# A nanobody against an MmcQ-like protein from Pedobacter

Target, the MmcQ-like protein: MITAAWIESVCLDFEGVTEHPHFDKKAFKFKNRIFATLDFERGKLSIKLSEIDQSVFCDFQPEKIYRANGAWGKQGWTIFAFNTLKSAMLIDALTLGYVMISQNKNKLS

Starting nanobody: QVQLQESGGGLVQPGGSLRLSCAASGTVSSVNIMGWYRQAPGKERELVASIGSKGTKHYAESVEGRFTISRDNVKNTLYLQMNSLKPEDTAMYYCRDFMTKSWGQGTQVTVSS

Computed backbone of the complex, before any changes:
């Protein structure tokens, strides 16, 4: 079973990521920009993803993975009902969110 | 571009031990999350263990307490120490680099009497 504590530890293992209170949730930031939030009580993880990655995850399991409401969803915020998802999928999603926020200055030729 | 090569698989009796290695080469200058997956015949490939750049580990429930993941950042090598092996652990074992989404070719582990 996937726990919020484990997700927290995965987020903090990424280089340059810090944890902050965010209303009734925890936010994970890279260089002062949030890439993920963790709702401990409701079992929800929100990750900012590219439009392409968001579509892939949402199509894969639409009942467990869906766009945030309104403008947030359009900006890439994607909600994962994580306690029924596989750990490998969550690691993939978190890694993609981290890569997007951390590599905006790193170009691959 | 990361290239991954697994080794250390083989035939072992129940209760035995094996140590798998995964050598990473190519553009490995970045810190990455890595993991071991396995795939038994007729089953989906499943994550067995993962280790982050700062040592955060995760184990599948079926192997916790028996398997230990580790990494040597000098050698760019990922390890899986497998103790108390069971027939259910029989599978092709794959190394994965999550940052580049790279896979190795796999190494076979067979546990039978």
């Amino acid at each position: 079973m996937i726990t919020a504590a484990w997700i927290e530890s995965v987020c903090l293992d990424f280089e340059g990521v810090t944890e902050h209170p965010h209303f009734d949730k925890k936010a994970f930031k890279f260089k002062n920009r949030i890439f993920a939030t963790l709702d401990f009580e409701r079992g929800k993880l929100s990750i900012k993803l590219s439009e392409i990655d968001q579509s892939v995850f949402c199509d894969f399991q639409p009942e467990k993975i869906y766009r945030a409401n309104g403008a947030w969803g359009k900006q890439g915020w994607t909600i994962f009902a994580f306690n029924t998802l596989k750990s490998a999928m969550l690691i993939d999603a978190l890694t993609l969110g981290y890569v997007m926020i951390s590599q905006n200055k790193n170009k691959l030729s | 571009q990361v290239q991954l090569q697994e080794s250390g698989g083989g035939l072992v009796q129940p209760g035995g031990s094996l140590r798998l290695s995964c050598a990473a080469s190519g553009t490995v200058s970045s810190v990455n999350i890595m993991g071991w997956y396995r795939q038994a015949p007729g089953k989906e490939r499943e994550l067995v263990a993962s280790i982050g750049s700062k040592g955060t580990k995760h184990y599948a429930e079926s192997v916790e307490g028996r398997f230990t993941i580790s990494r040597d950042n000098v050698k760019n090598t990922l390890y899986l120490q497998m103790n108390s092996l069971k027939p259910e652990d029989t599978a092709m074992y794959y190394c994965r680099d999550f940052m580049t989404k790279s896979w190795g070719q796999g190494t076979q582990v067979t546990v039978s009497s």

The site is largely helical. The binder's CDR2 loop surrounds target D13 with hydrogen bonds and reaches target W6 and S87. In CDR1, I33 rests on target F14 and I91, while CDR3 covers the target helix from I91 to V99. The framework meets target K86, S87 and A88.

All structures and binding effects here are computed predictions, plausible but unmeasured. Numbering is sequential along each chain and follows no antibody scheme. Every swap is in the binder, and each trial is compared with its parent, the best design so far.

## 1. I33→V + S53→E + G55→H

Adding I33→V + S53→E + G55→H should make binding much weaker. In the parent, S53 and G55 both hydrogen-bond to target D13. The variant has no reliable pose, but glutamate plausibly repels that aspartate, while histidine may crowd the loop.

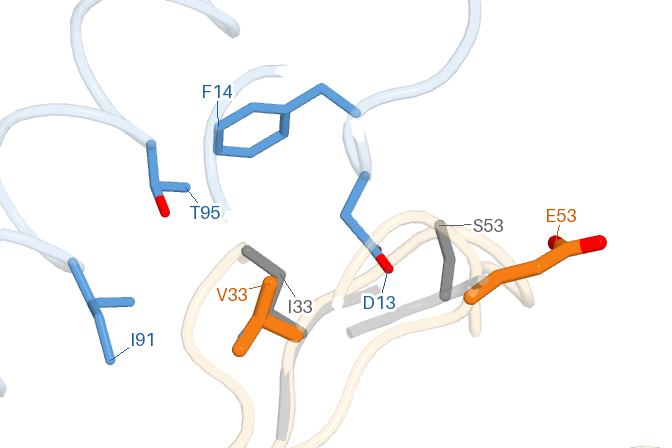
I33→V + S53→E overlaid on the parent's pose, with old side chains gray, new ones orange, and target D13, F14 and I91 blue. Each close-up shows one of several predicted models, with close polar atoms joined by dashes; some don't hold up in repeat predictions, and the text doesn't count them.

## 2. G52→N + T56→Q + K57→I

For predicted binding, G52→N + T56→Q + K57→I is strongly detrimental. The parent's T56 lies against target S9 and hydrogen-bonds to target D13, which G52 just grazes. Larger side chains may not fit here, though no dependable pose emerges to show it.

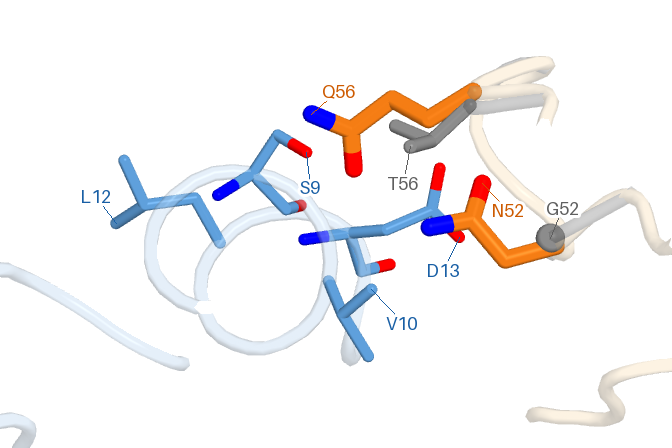
T56→Q + G52→N overlaid on the parent's pose, beside target S9, V10 and D13.

## 3. K54→Y + F98→R

With K54→Y + F98→R, the modelled binder appears to hold the target far less tightly. K54 normally bonds to the backbone of target L12, and F98 covers target I91 and D92. The new placement is uncertain; a charge beside nonpolar target I91 could be costly.

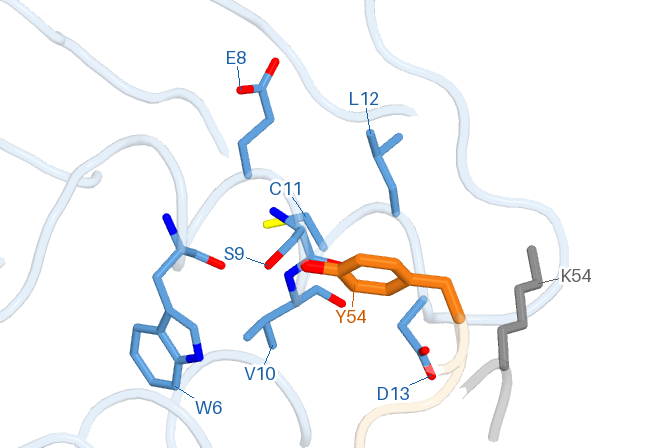
K54→Y overlaid on the parent's pose, near target S9, L12 and D13.

## 4. I33→V + G52→P + S53→T

The variant I33→V + G52→P + S53→T is predicted to bind much more loosely than the parent. It finds no convincing pose. Proline may distort the loop around target D13, and valine may fall short of target F14 and I91.

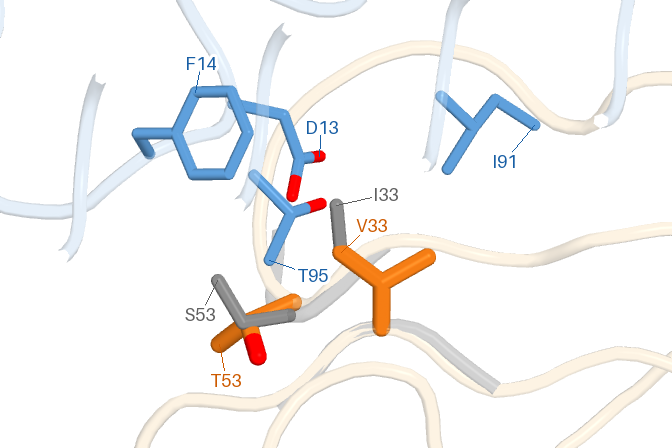
I33→V + S53→T overlaid on the parent's pose, with target D13, F14 and I91.

## 5. G55→A + F98→L

Adding G55→A + F98→L is expected to weaken binding sharply. The backbone bond from G55 to target D13 may need a conformation that favors glycine, and leucine offers target I91 less surface than phenylalanine. Without a trustworthy pose, both explanations remain tentative.

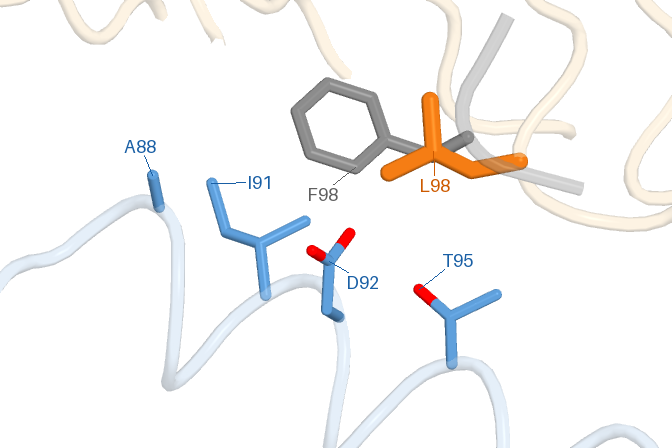
F98→L beside target A88, I91, D92 and T95.

## 6. N32→S + S53→G

As far as predicted binding goes, N32→S + S53→G is beneficial, and the variant becomes the parent. Position 32 makes no lasting target contact before or after. G53 gives up serine's side-chain hydrogen bonds to target D13 but keeps the backbone one. These contacts do not explain the gain; perhaps glycine relieves strain, or S32 helps indirectly.

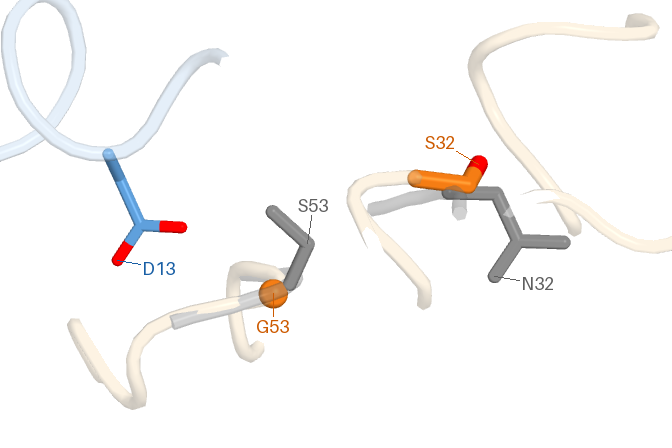
S53→G + N32→S, shown with target D13.

## 7. V28→I + T56→V + M99→R

With V28→I + T56→V + M99→R, computed binding appears far weaker. No clear pose results. Valine lacks the hydroxyl that T56 offers target D13, and arginine brings charge to where M99 meets target T95, Y98 and V99. V28 has no persistent contact to lose.

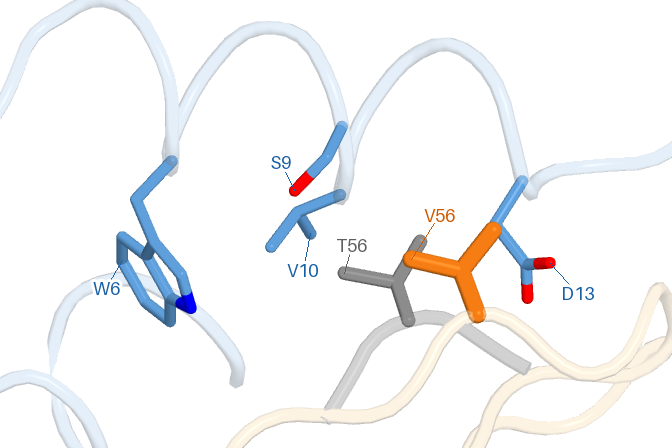
T56→V beside target W6, S9, V10 and D13.

## 8. G52→H + H58→W + R96→N

A binder carrying G52→H + H58→W + R96→N is predicted to be much looser than the parent. Asparagine cannot keep the salt bridge from R96 to target D92, and the added bulk may crowd target D13, W6 and S87. The resulting geometry is unresolved.

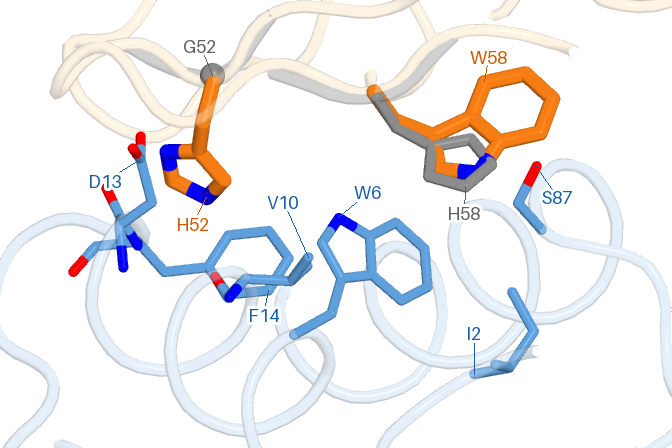
H58→W + G52→H overlaid on the parent's pose, near target W6, D13 and S87.

## 9. G55→R + M99→N

Adding G55→R + M99→N should weaken binding greatly. The variant cannot be placed with confidence. Arginine may disturb the turn at target D13, while short, polar asparagine seems a poor substitute for methionine against target Y98 and V99.

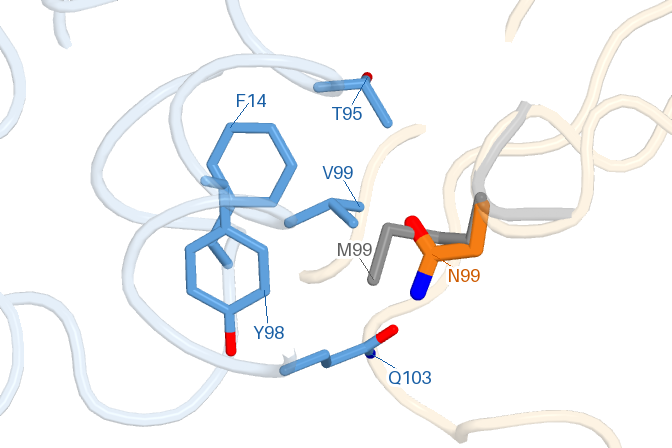
M99→N overlaid on the parent's pose, among target F14, T95, Y98 and V99.

## 10. V31→T + T56→M

For predicted binding, V31→T + T56→M is roughly neutral, so the parent stays. T31 touches target E15 as valine did. M56 loses the side-chain hydrogen bond to target D13 but keeps the backbone bond and extends to target W6, which also gains a hydrogen bond from H58. The new contacts may offset the lost one.

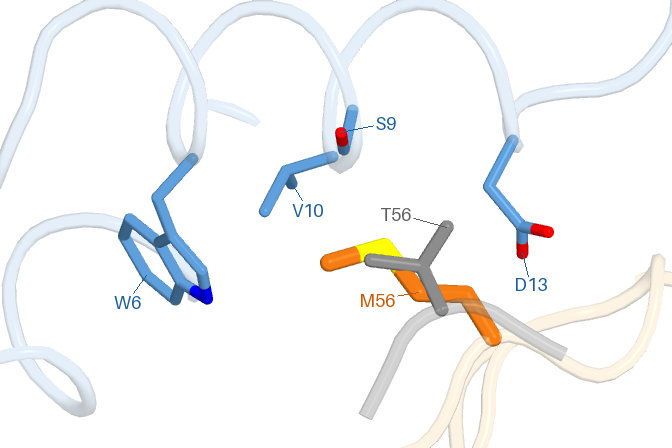
T56→M with target W6, S9, V10 and D13.

## 11. I33→L + G53→T

With I33→L + G53→T, the modelled binder appears to grip far less tightly. L33 keeps target F14 but loses target I91, suggesting that the position of the side-chain branch matters. T53 bonds to the backbone of target D13, replacing the bond made by glycine's own backbone. M99 also loses target T95, although H58 gains a hydrogen bond to target W6.

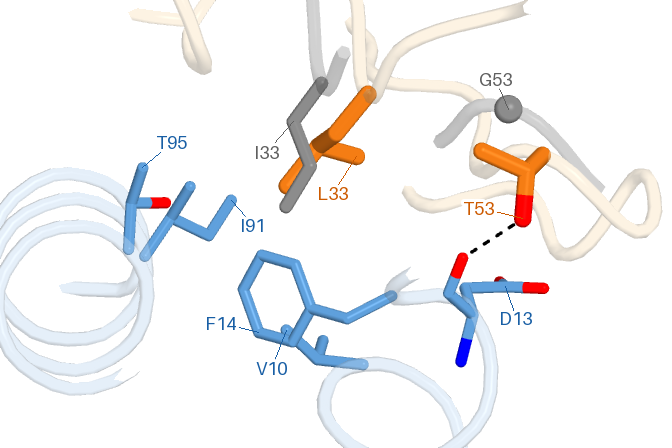
I33→L + G53→T beside target D13, F14, I91 and T95.

## 12. V31→D + M99→F + T100→S

The variant V31→D + M99→F + T100→S is expected to bind much more loosely than the parent. Its pose is uncertain. Aspartate may repel target E15, which V31 touches, and a rigid ring may not fit where methionine bends. T100 has no stable target contact in the parent.

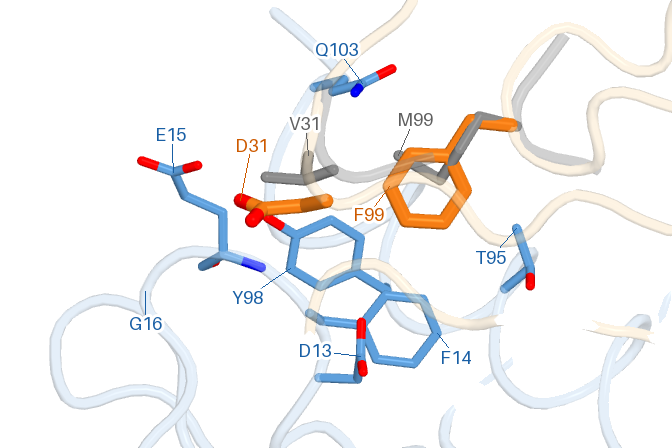
M99→F + V31→D overlaid on the parent's pose, near target F14, E15, T95 and Y98.

## 13. V31→A + K57→T + H58→Y

Adding V31→A + K57→T + H58→Y should tighten binding, and all three swaps pass into the new parent. Where K57 only brushed target W6, T57 hydrogen-bonds to it through the binder backbone. Y58 preserves histidine's packing on target W6 and S87 and its bond to the latter, while A31 largely withdraws from target E15.

Elsewhere, T56 gains a bond to the backbone of target S9, and M99 reaches target F14. The binder may be seating more closely as a whole, but no single swap can take the credit.

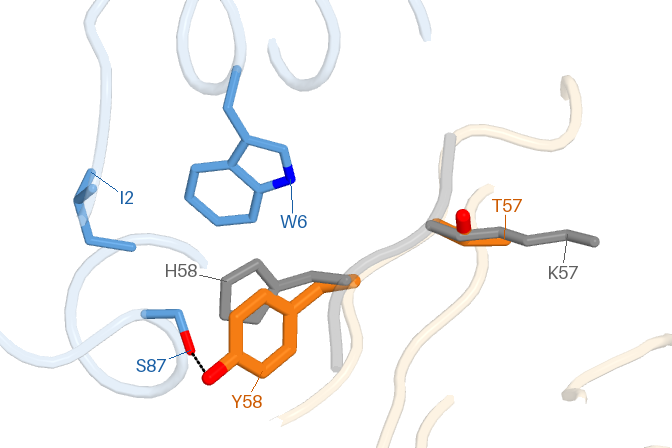
H58→Y + K57→T with target I2, W6 and S87.

## 14. G52→R + Y58→N

As far as predicted binding goes, G52→R + Y58→N is detrimental. The binder adopts a different pose, with R52 forming salt bridges to target D53 and D92, and N58 meeting target F60 and D92. Arginine probably cannot fit beside target D13, and the new contacts apparently fail to make up for the old arrangement, with its ring against target W6.

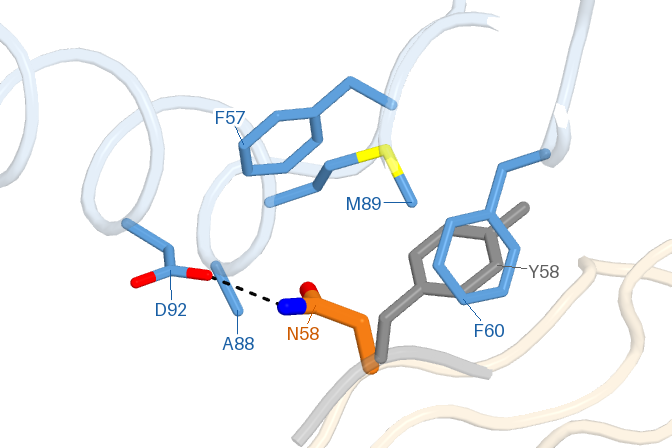
Y58→N with the parent overlaid on the new pose, near target F60, M89 and D92.

## 15. I33→L + K54→R + F98→Q

With I33→L + K54→R + F98→Q, computed binding appears much weaker. No credible pose is found. I33 and F98 both cover target I91 in the parent, so changing them together may undo that nonpolar packing. The bond from K54 to target L12 is also at risk.

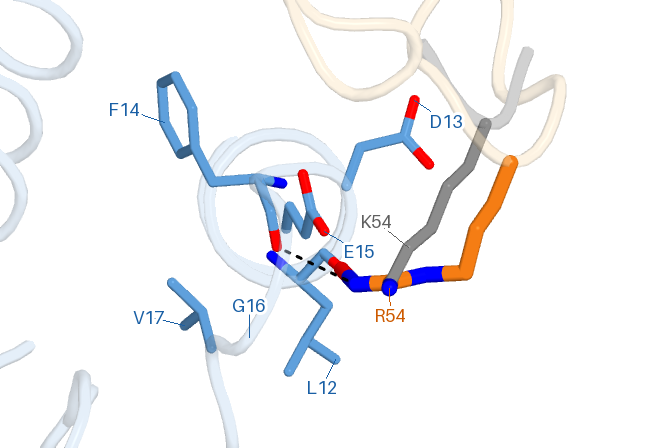
K54→R beside target L12, D13, F14 and E15.

## 16. F98→Y + M99→H

A binder carrying F98→Y + M99→H is predicted to be far looser than the parent. Both swaps bring polar groups to a largely nonpolar surface that includes target F14, I91 and V99. Burying them could be costly, although the variant's placement is too uncertain to tell.

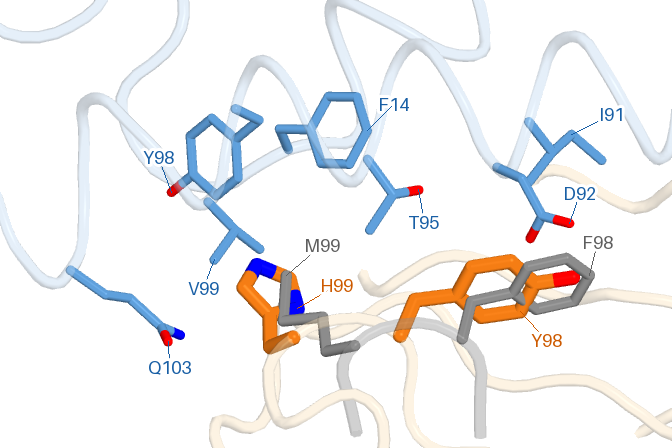
M99→H + F98→Y among target F14, I91, T95, Y98 and V99.

## 17. G53→S + K54→R

Adding G53→S + K54→R is expected to make binding much weaker. S53 restores the starting design's side-chain hydrogen bonds to target D13. R54 keeps its contacts with that aspartate but loses lysine's bond to the backbone of target L12. Either that loss or the removal of glycine may be responsible, and the extra hydrogen bonds do not rescue the design.

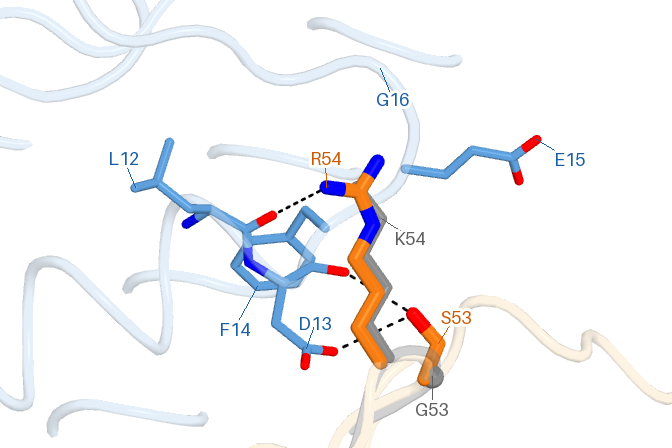
K54→R + G53→S beside target L12, D13 and F14.

## What this target wants from a binder

The best design comes from trial 13 and carries V31→A + N32→S + S53→G + K57→T + H58→Y. It is predicted to bind far better than the start, with moderate confidence in the modelled interface.

Final nanobody: QVQLQESGGGLVQPGGSLRLSCAASGTVSSASIMGWYRQAPGKERELVASIGGKGTTYYAESVEGRFTISRDNVKNTLYLQMNSLKPEDTAMYYCRDFMTKSWGQGTQVTVSS

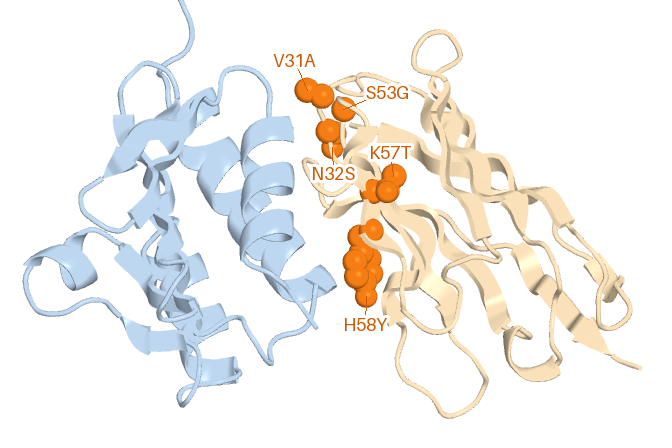
The final complex, with the target pale blue, the binder pale orange, and side chains that differ from the start as orange spheres.

The predictions favor a compact CDR2 whose backbone, from G53 to T56, hydrogen-bonds to target D13. They prefer glycine at binder positions 52, 53 and 55, and lysine at 54 to reach target L12. Position 56 suits threonine but appears to tolerate methionine. T57 and the aromatic Y58 engage target W6, with the tyrosine also bonding to target S87.

On the neighboring nonpolar surface, the favored binder side chains are I33, F98 and M99, which together cover target F14, I91, T95, Y98 and V99. Binder R96 supplies a positive charge for target D92, and framework Y37 and L47 rest on target A88.

The predictions argue against bulk at the CDR2 glycines, acidic groups near target D13 or E15, and polar or reshaped side chains at binder positions 33, 98 and 99. Because every trial combines swaps, each single-position preference remains an inference.